# Side-chain swaps in a minibinder against a Devosia DUF3828 domain-containing protein

Target, the DUF3828 domain-containing protein from Devosia: MPARLGFAPLALAALASPALAQPAPTGPALIGELFCLALTGGDVEAIRSALTTDLNAAIDAALERNDAIQAENPDEKPPLGDGVPWSGAPDYAPECTPSIGTETAGAAQVTIRHGFPDEPDADYTDTLHLVTVEGRYGQTLWRIDDIAFDTGADLGFPAGSTLRSALTGAFDG

Starting binder: MSLREFKERIERIAEAVEELKRETTDPDEIMEYELMAAILQVLRNNLDPEKFEDERFRKKAERLLDMMEALLEERARRRR

All structures and outcomes here came from a structural model, and although plausible, they are predictions that were never checked by measurement.

## Binder helices 2 and 3

The first design carried I39Y in helix 2, where the binder's Ile39 had rested against Leu30 and Leu34 of the target. Predicted affinity fell sharply, and the starting binder remained the current lead. The model could not place the variant reliably, so no new contacts could be assigned. A compact aliphatic side chain suits a site between leucines, and tyrosine was probably too bulky, with a hydroxyl that would be costly to bury.

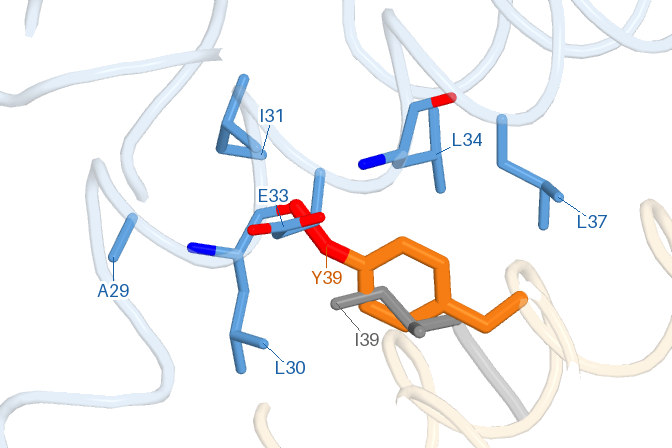
The I39Y swap near target Leu30, Leu34 and Leu37, with the old side chain in gray, the new one in orange and target residues in blue. Each close-up shows one of several predicted models, with close polar atoms joined by dashes; the text follows the consensus of the predictions, so the two can differ.

The next design combined L20F, D28G, L35F and E73K. The binder's Leu35 had lain against target Gly27, Leu30 and Ile31, and Asp28 had grazed target Thr140, while Leu20 and Glu73 had no lasting contact. Relative to the current lead, the set was predicted to give a poorer binder, and it was dropped. The binding geometry was again uncertain. Phenylalanine may have crowded the interface, or glycine may have loosened helix 2, but the effects could not be separated.

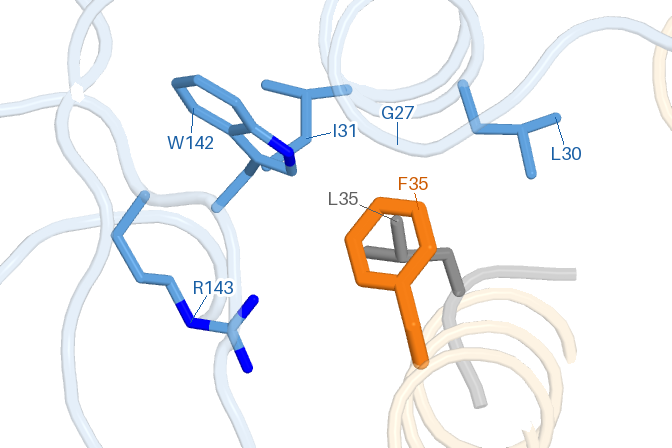
The L35F swap, shown with target Gly27, Leu30, Ile31, Trp142 and Arg143.

In helix 3, K51T replaced a binder lysine that had touched target Gly41 and hydrogen-bonded to its backbone. This form performed worse than the current lead in the model. Thr51 made no persistent contact, and the binder shifted, bringing its Val42 against target Ala38. Threonine was presumably too short to reach a backbone that the long, flexible lysine could bond to.

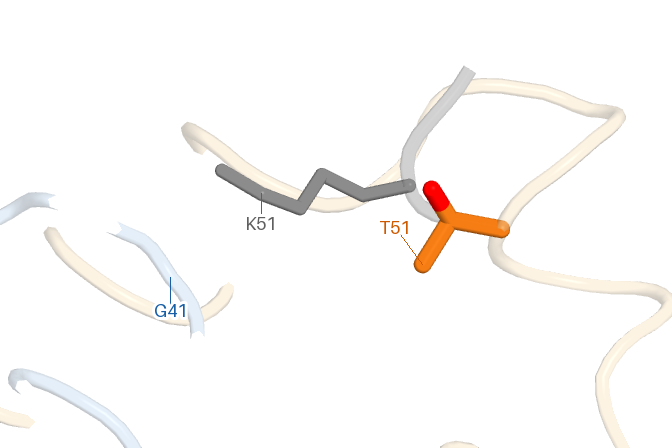
The K51T swap beside target Gly41.

L35M then changed only the binder leucine that met target Gly27, Leu30 and Ile31. Its computed effect was to reduce binding, and the starting binder stayed ahead. No dependable arrangement of the complex emerged, leaving the cause open. Since methionine is also hydrophobic, the result suggested that shape mattered here, perhaps favoring a branched, less flexible side chain.

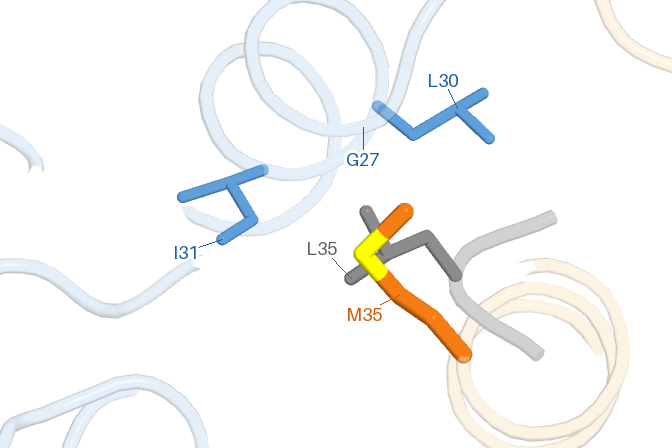
The L35M swap facing target Gly27, Leu30 and Ile31.

## Helix 4 and the neighboring face of helix 2

Another design brought together D26Y, L35I, Q41R and K60R. Binder Asp26 and Gln41 had no regular partners, and Leu35 still faced target Gly27, Leu30 and Ile31. In helix 4, Lys60 had formed a salt bridge with target Glu33 and a hydrogen bond to the backbone of target Cys96. Between this variant and the current lead, the better predicted binder was the variant, and all four swaps were carried forward.

The binder settled into a shifted position. Its Arg41 formed a salt bridge with target Asp43, and Arg60 kept the lysine's interactions while also leaning on target Cys36 and Leu37. Binder Ile35 touched only target Leu30, Met36 left that residue, and Tyr26 had no stable partner. The added charge pairing and arginine's broader packing surface were plausible contributors, although no swap could be credited individually.

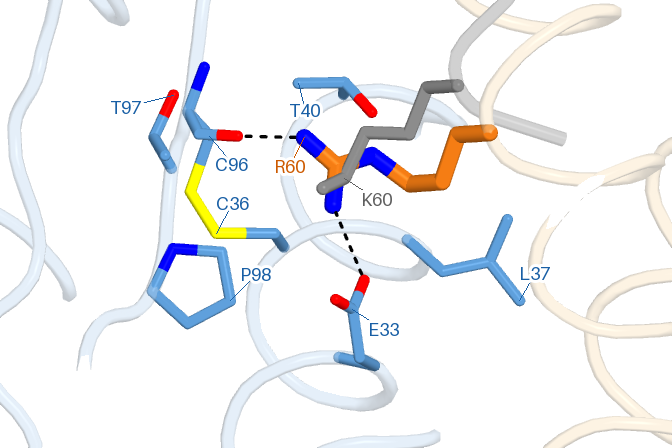
The K60R swap among target Glu33, Cys36, Leu37 and Cys96.

R60L removed the newly installed binder arginine, which spanned target Glu33, Cys36, Leu37 and Cys96. The swap weakened modelled binding, and arginine was retained. Leu60 touched only target Leu37. Leucine can offer neither a charge to a carboxylate nor a side-chain hydrogen bond to a backbone, so hydrophobic contact alone appeared insufficient here.

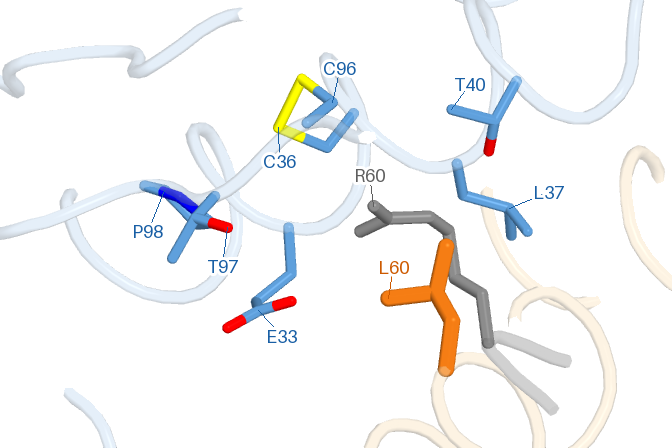
The R60L swap, with target Glu33, Cys36, Leu37 and Cys96 nearby.

V42I added a methyl group to the binder valine that sat against target Leu37 and Asp43. Predicted affinity was essentially unchanged, and the current lead was kept. Ile42 also reached target Ala38, and the binder moved. Its Glu32 gained hydrogen bonds to target Thr26, and its Met68 met target Leu30. However, binder Arg60 left target Leu37, and binder Met67 and Leu71 left target Pro25. The gains and losses seemed to cancel.

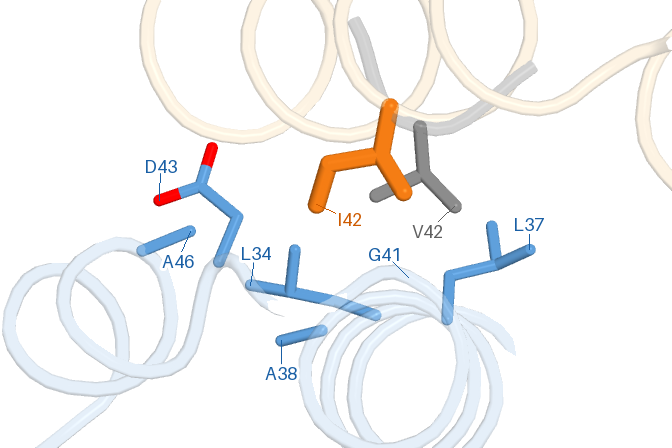
The V42I swap near target Leu37, Ala38 and Asp43, with the old binder overlaid on the new pose.

Farther along helix 4, M67R replaced a binder methionine that covered target Pro25 and Leu30. It was expected to leave the binder weaker than the current lead and was not adopted. Arg67 only brushed target Pro25 and Glu33. Binder Arg63 lost its salt bridge to target Glu33, and binder Leu71 came away from target Pro25. The swap probably gave up useful nonpolar packing and added a positive charge where binder Arg60 and Arg63 already served the same glutamate.

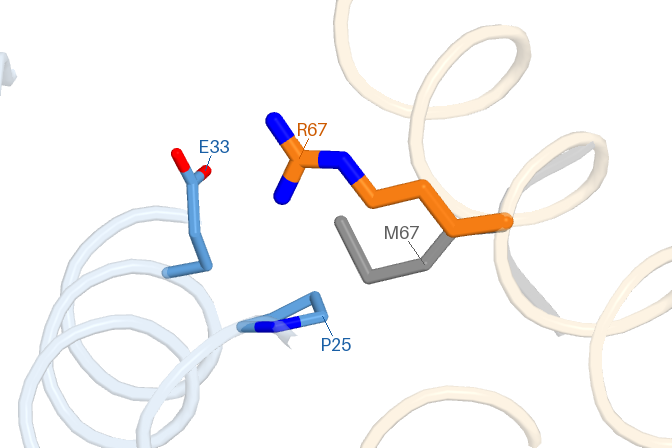
The M67R swap near target Pro25 and Glu33, with the old binder superimposed on the new pose.

R56Y altered a binder arginine that lay along target Glu95, a strand residue, and formed a salt bridge with it. The tyrosine form fared worse than the current lead in the predictions. Tyr56 still touched target Glu95 and hydrogen-bonded to the backbone of target Cys96, but the salt bridge was gone, as was the contact between binder Arg60 and target Leu37. A neutral hydrogen bond apparently did not make up for these losses.

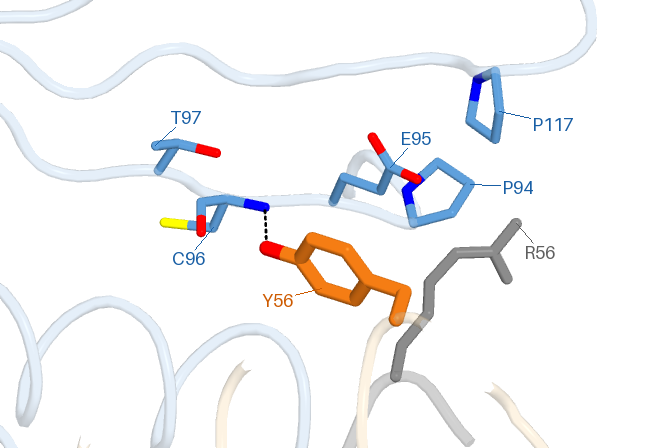
The R56Y swap beside target Glu95, Cys96 and Thr97.

R60H returned to the binder arginine that linked target Glu33 and Cys96 while resting on target Cys36 and Leu37. In the model, the swap reduced binding, so Arg60 again stayed. His60 made only a hydrogen bond to target Glu33, and the binder shifted. Histidine is shorter than arginine and mostly uncharged at neutral pH. Together with the leucine result, this suggested that the site needed both reach and positive charge.

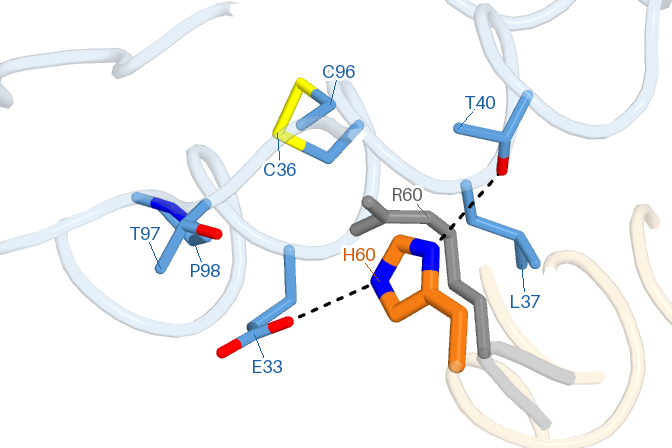
The R60H swap, shown against target Glu33, Cys36, Leu37 and Cys96.

## The two ends of helix 2

Near the start of helix 2, M31Q replaced a binder methionine that touched target Leu141. Of the two forms, the glutamine variant was computed to bind better, and it became the current lead. Gln31 hydrogen-bonded to the backbone of target Ser49 and Leu51, and it both lay against and hydrogen-bonded to target Arg143. An amide can donate and accept hydrogen bonds, which likely let it satisfy polar groups that methionine could not.

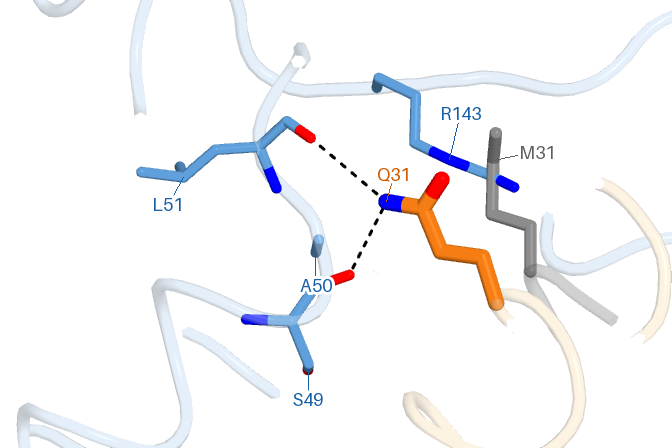
The M31Q swap among target Ser49, Ala50, Leu51 and Arg143, with the old binder overlaid on the new pose.

At the other end of the helix, N46Y changed a binder asparagine that sat against target Gly41 and hydrogen-bonded to its backbone. The swap greatly weakened predicted binding and was discarded. Tyr46 kept those interactions and added a hydrogen bond to the backbone of target Asp43, while the distant binder Leu71 lost target Ala24. These contacts did not explain so large a decline, though the ring may have been hard to accommodate so close to the target's backbone.

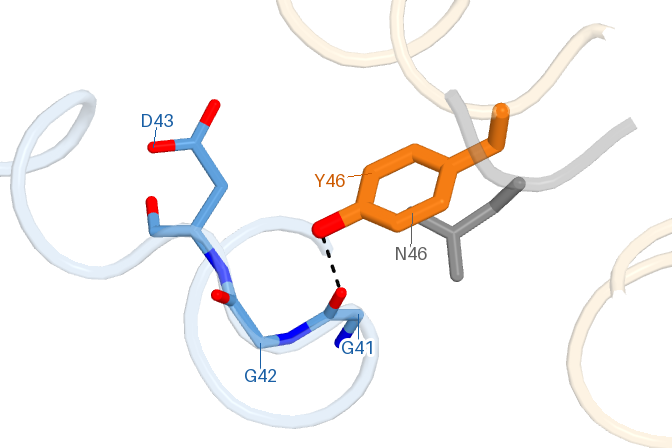
The N46Y swap next to target Gly41, Gly42 and Asp43.

A further design combined Y26D, Q31E, V42F and M67R. In the current lead, binder Tyr26 now touched and hydrogen-bonded to target Arg136, and Gln31 engaged target Ser49, Leu51 and Arg143. Binder Val42 met target Leu37, Ala38 and Asp43, and Met67 rested on target Leu30. Predicted affinity dropped steeply, and none of the swaps was kept.

Binder Asp26 had no lasting partner. Glu31 touched target Leu141 and formed a salt bridge with target Arg143, but lost the backbone hydrogen bonds, consistent with a carboxylate's inability to donate them. Phe42 extended its contacts to target Gly41, and Arg67 paired with target Glu33. The binder shifted and gained some packing elsewhere, but its Arg41 and Arg63 lost their salt bridges to target Asp43 and Glu33, respectively. The new charge pairs thus came alongside the loss of existing ones. Only M67R had been unfavorable in a design of its own, and its share of this decline was unknown.

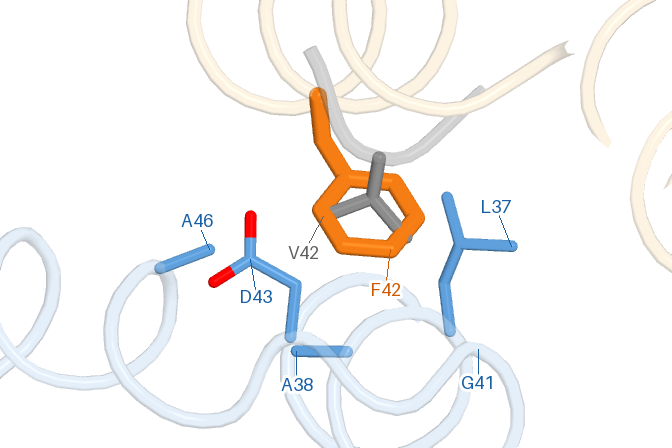
The V42F swap, shown with target Leu37, Ala38, Gly41 and Asp43.

## The rim and middle of the interface

Near the end of helix 4, R75L replaced a binder arginine that touched target Pro23. Against the current lead, it was predicted to make a better binder, and it was carried forward. Leu75 had no consistent target contact, but binder Glu29 came to rest on target Arg136, and binder Phe57 on target Leu37. The benefit was therefore probably indirect, perhaps through a small change in how the helices sat.

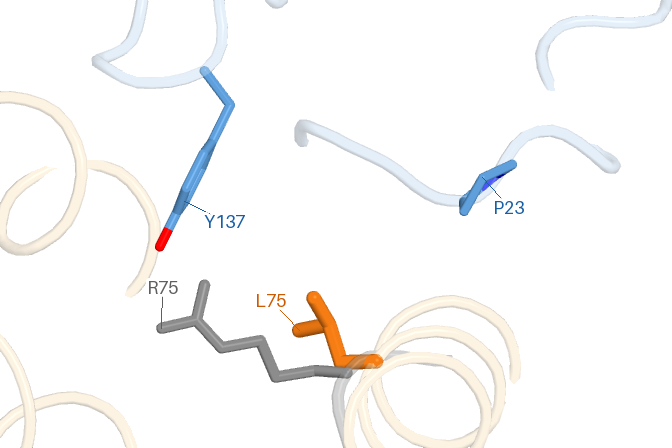
The R75L swap near target Pro23 and Tyr137.

V42I was then applied to this newer background, in which binder Val42 contacted target Leu37, Gly41 and Asp43. This time the isoleucine form performed worse than the current lead in the model, and valine stayed. Ile42 exchanged target Gly41 for Ala38. Elsewhere, packing was lost between binder Ala38 and target Ala46, binder Arg56 and target Glu95, and binder Phe57 and target Leu37. The extra methyl may have eased the surfaces apart, a cost that new contacts seemed to have offset in the earlier background.

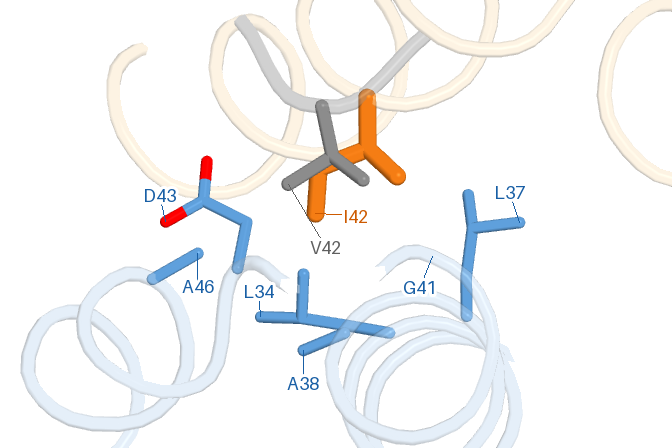
The V42I swap among target Leu37, Ala38, Gly41, Asp43 and Ala46.

## What the target wants from a binder

The best design overall carried D26Y, M31Q, L35I, Q41R, K60R and R75L. It was predicted to bind far better than the starting binder, with a confidently modelled interface.

Final binder: MSLREFKERIERIAEAVEELKRETTYPDEIQEYEIMAAILRVLRNNLDPEKFEDERFRKRAERLLDMMEALLEELARRRR

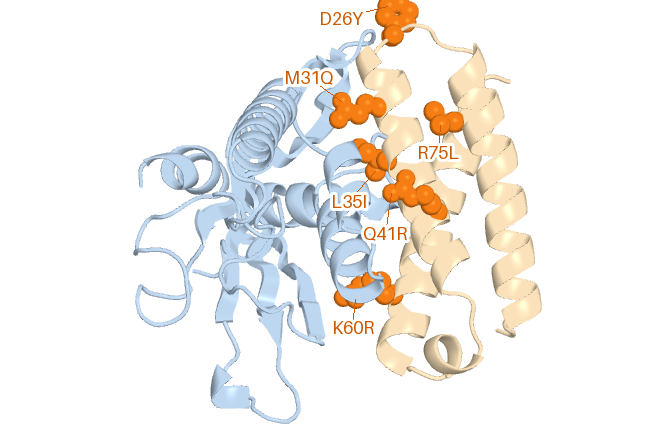
The whole final complex, with the target in pale blue, the binder in pale orange and side chains that differ from the start as orange spheres.

The predictions favored a closely fitted hydrophobic center over target Leu30, Leu34 and Leu37, supplied by binder Ile39, Val42, Leu43, Phe57 and Leu64. Binder Met67 and Leu71 extended this surface across target Ala29 and the Ala24 to Thr26 loop, while Ile35 ended up against target Ser49 and Ala50. Compact, branched side chains appeared to suit binder positions 35, 39 and 42.

Around that center, the model favored long, positively charged side chains facing the target's acids. Binder Arg60 and Arg63 met target Glu33, Arg56 met target Glu95, and Arg41 met target Asp43, with direct support from single swaps at positions 56 and 60. Conversely, binder Glu29 and Glu32, which were never varied, paired with target Arg136 and Arg143. The target's exposed backbone was best served by hydrogen-bond donors of suitable length: binder Gln31 at target Ser49 and Leu51, Asn46 at target Gly41, and Lys51 at target Thr40.

The predictions argued against tyrosine at binder positions 39 and 46, methionine at 35, added bulk at 42, arginine at 67 and 75, and the shorter or uncharged replacements tried at 51, 56 and 60. They favored new contacts mainly when the rest of the interface stayed engaged.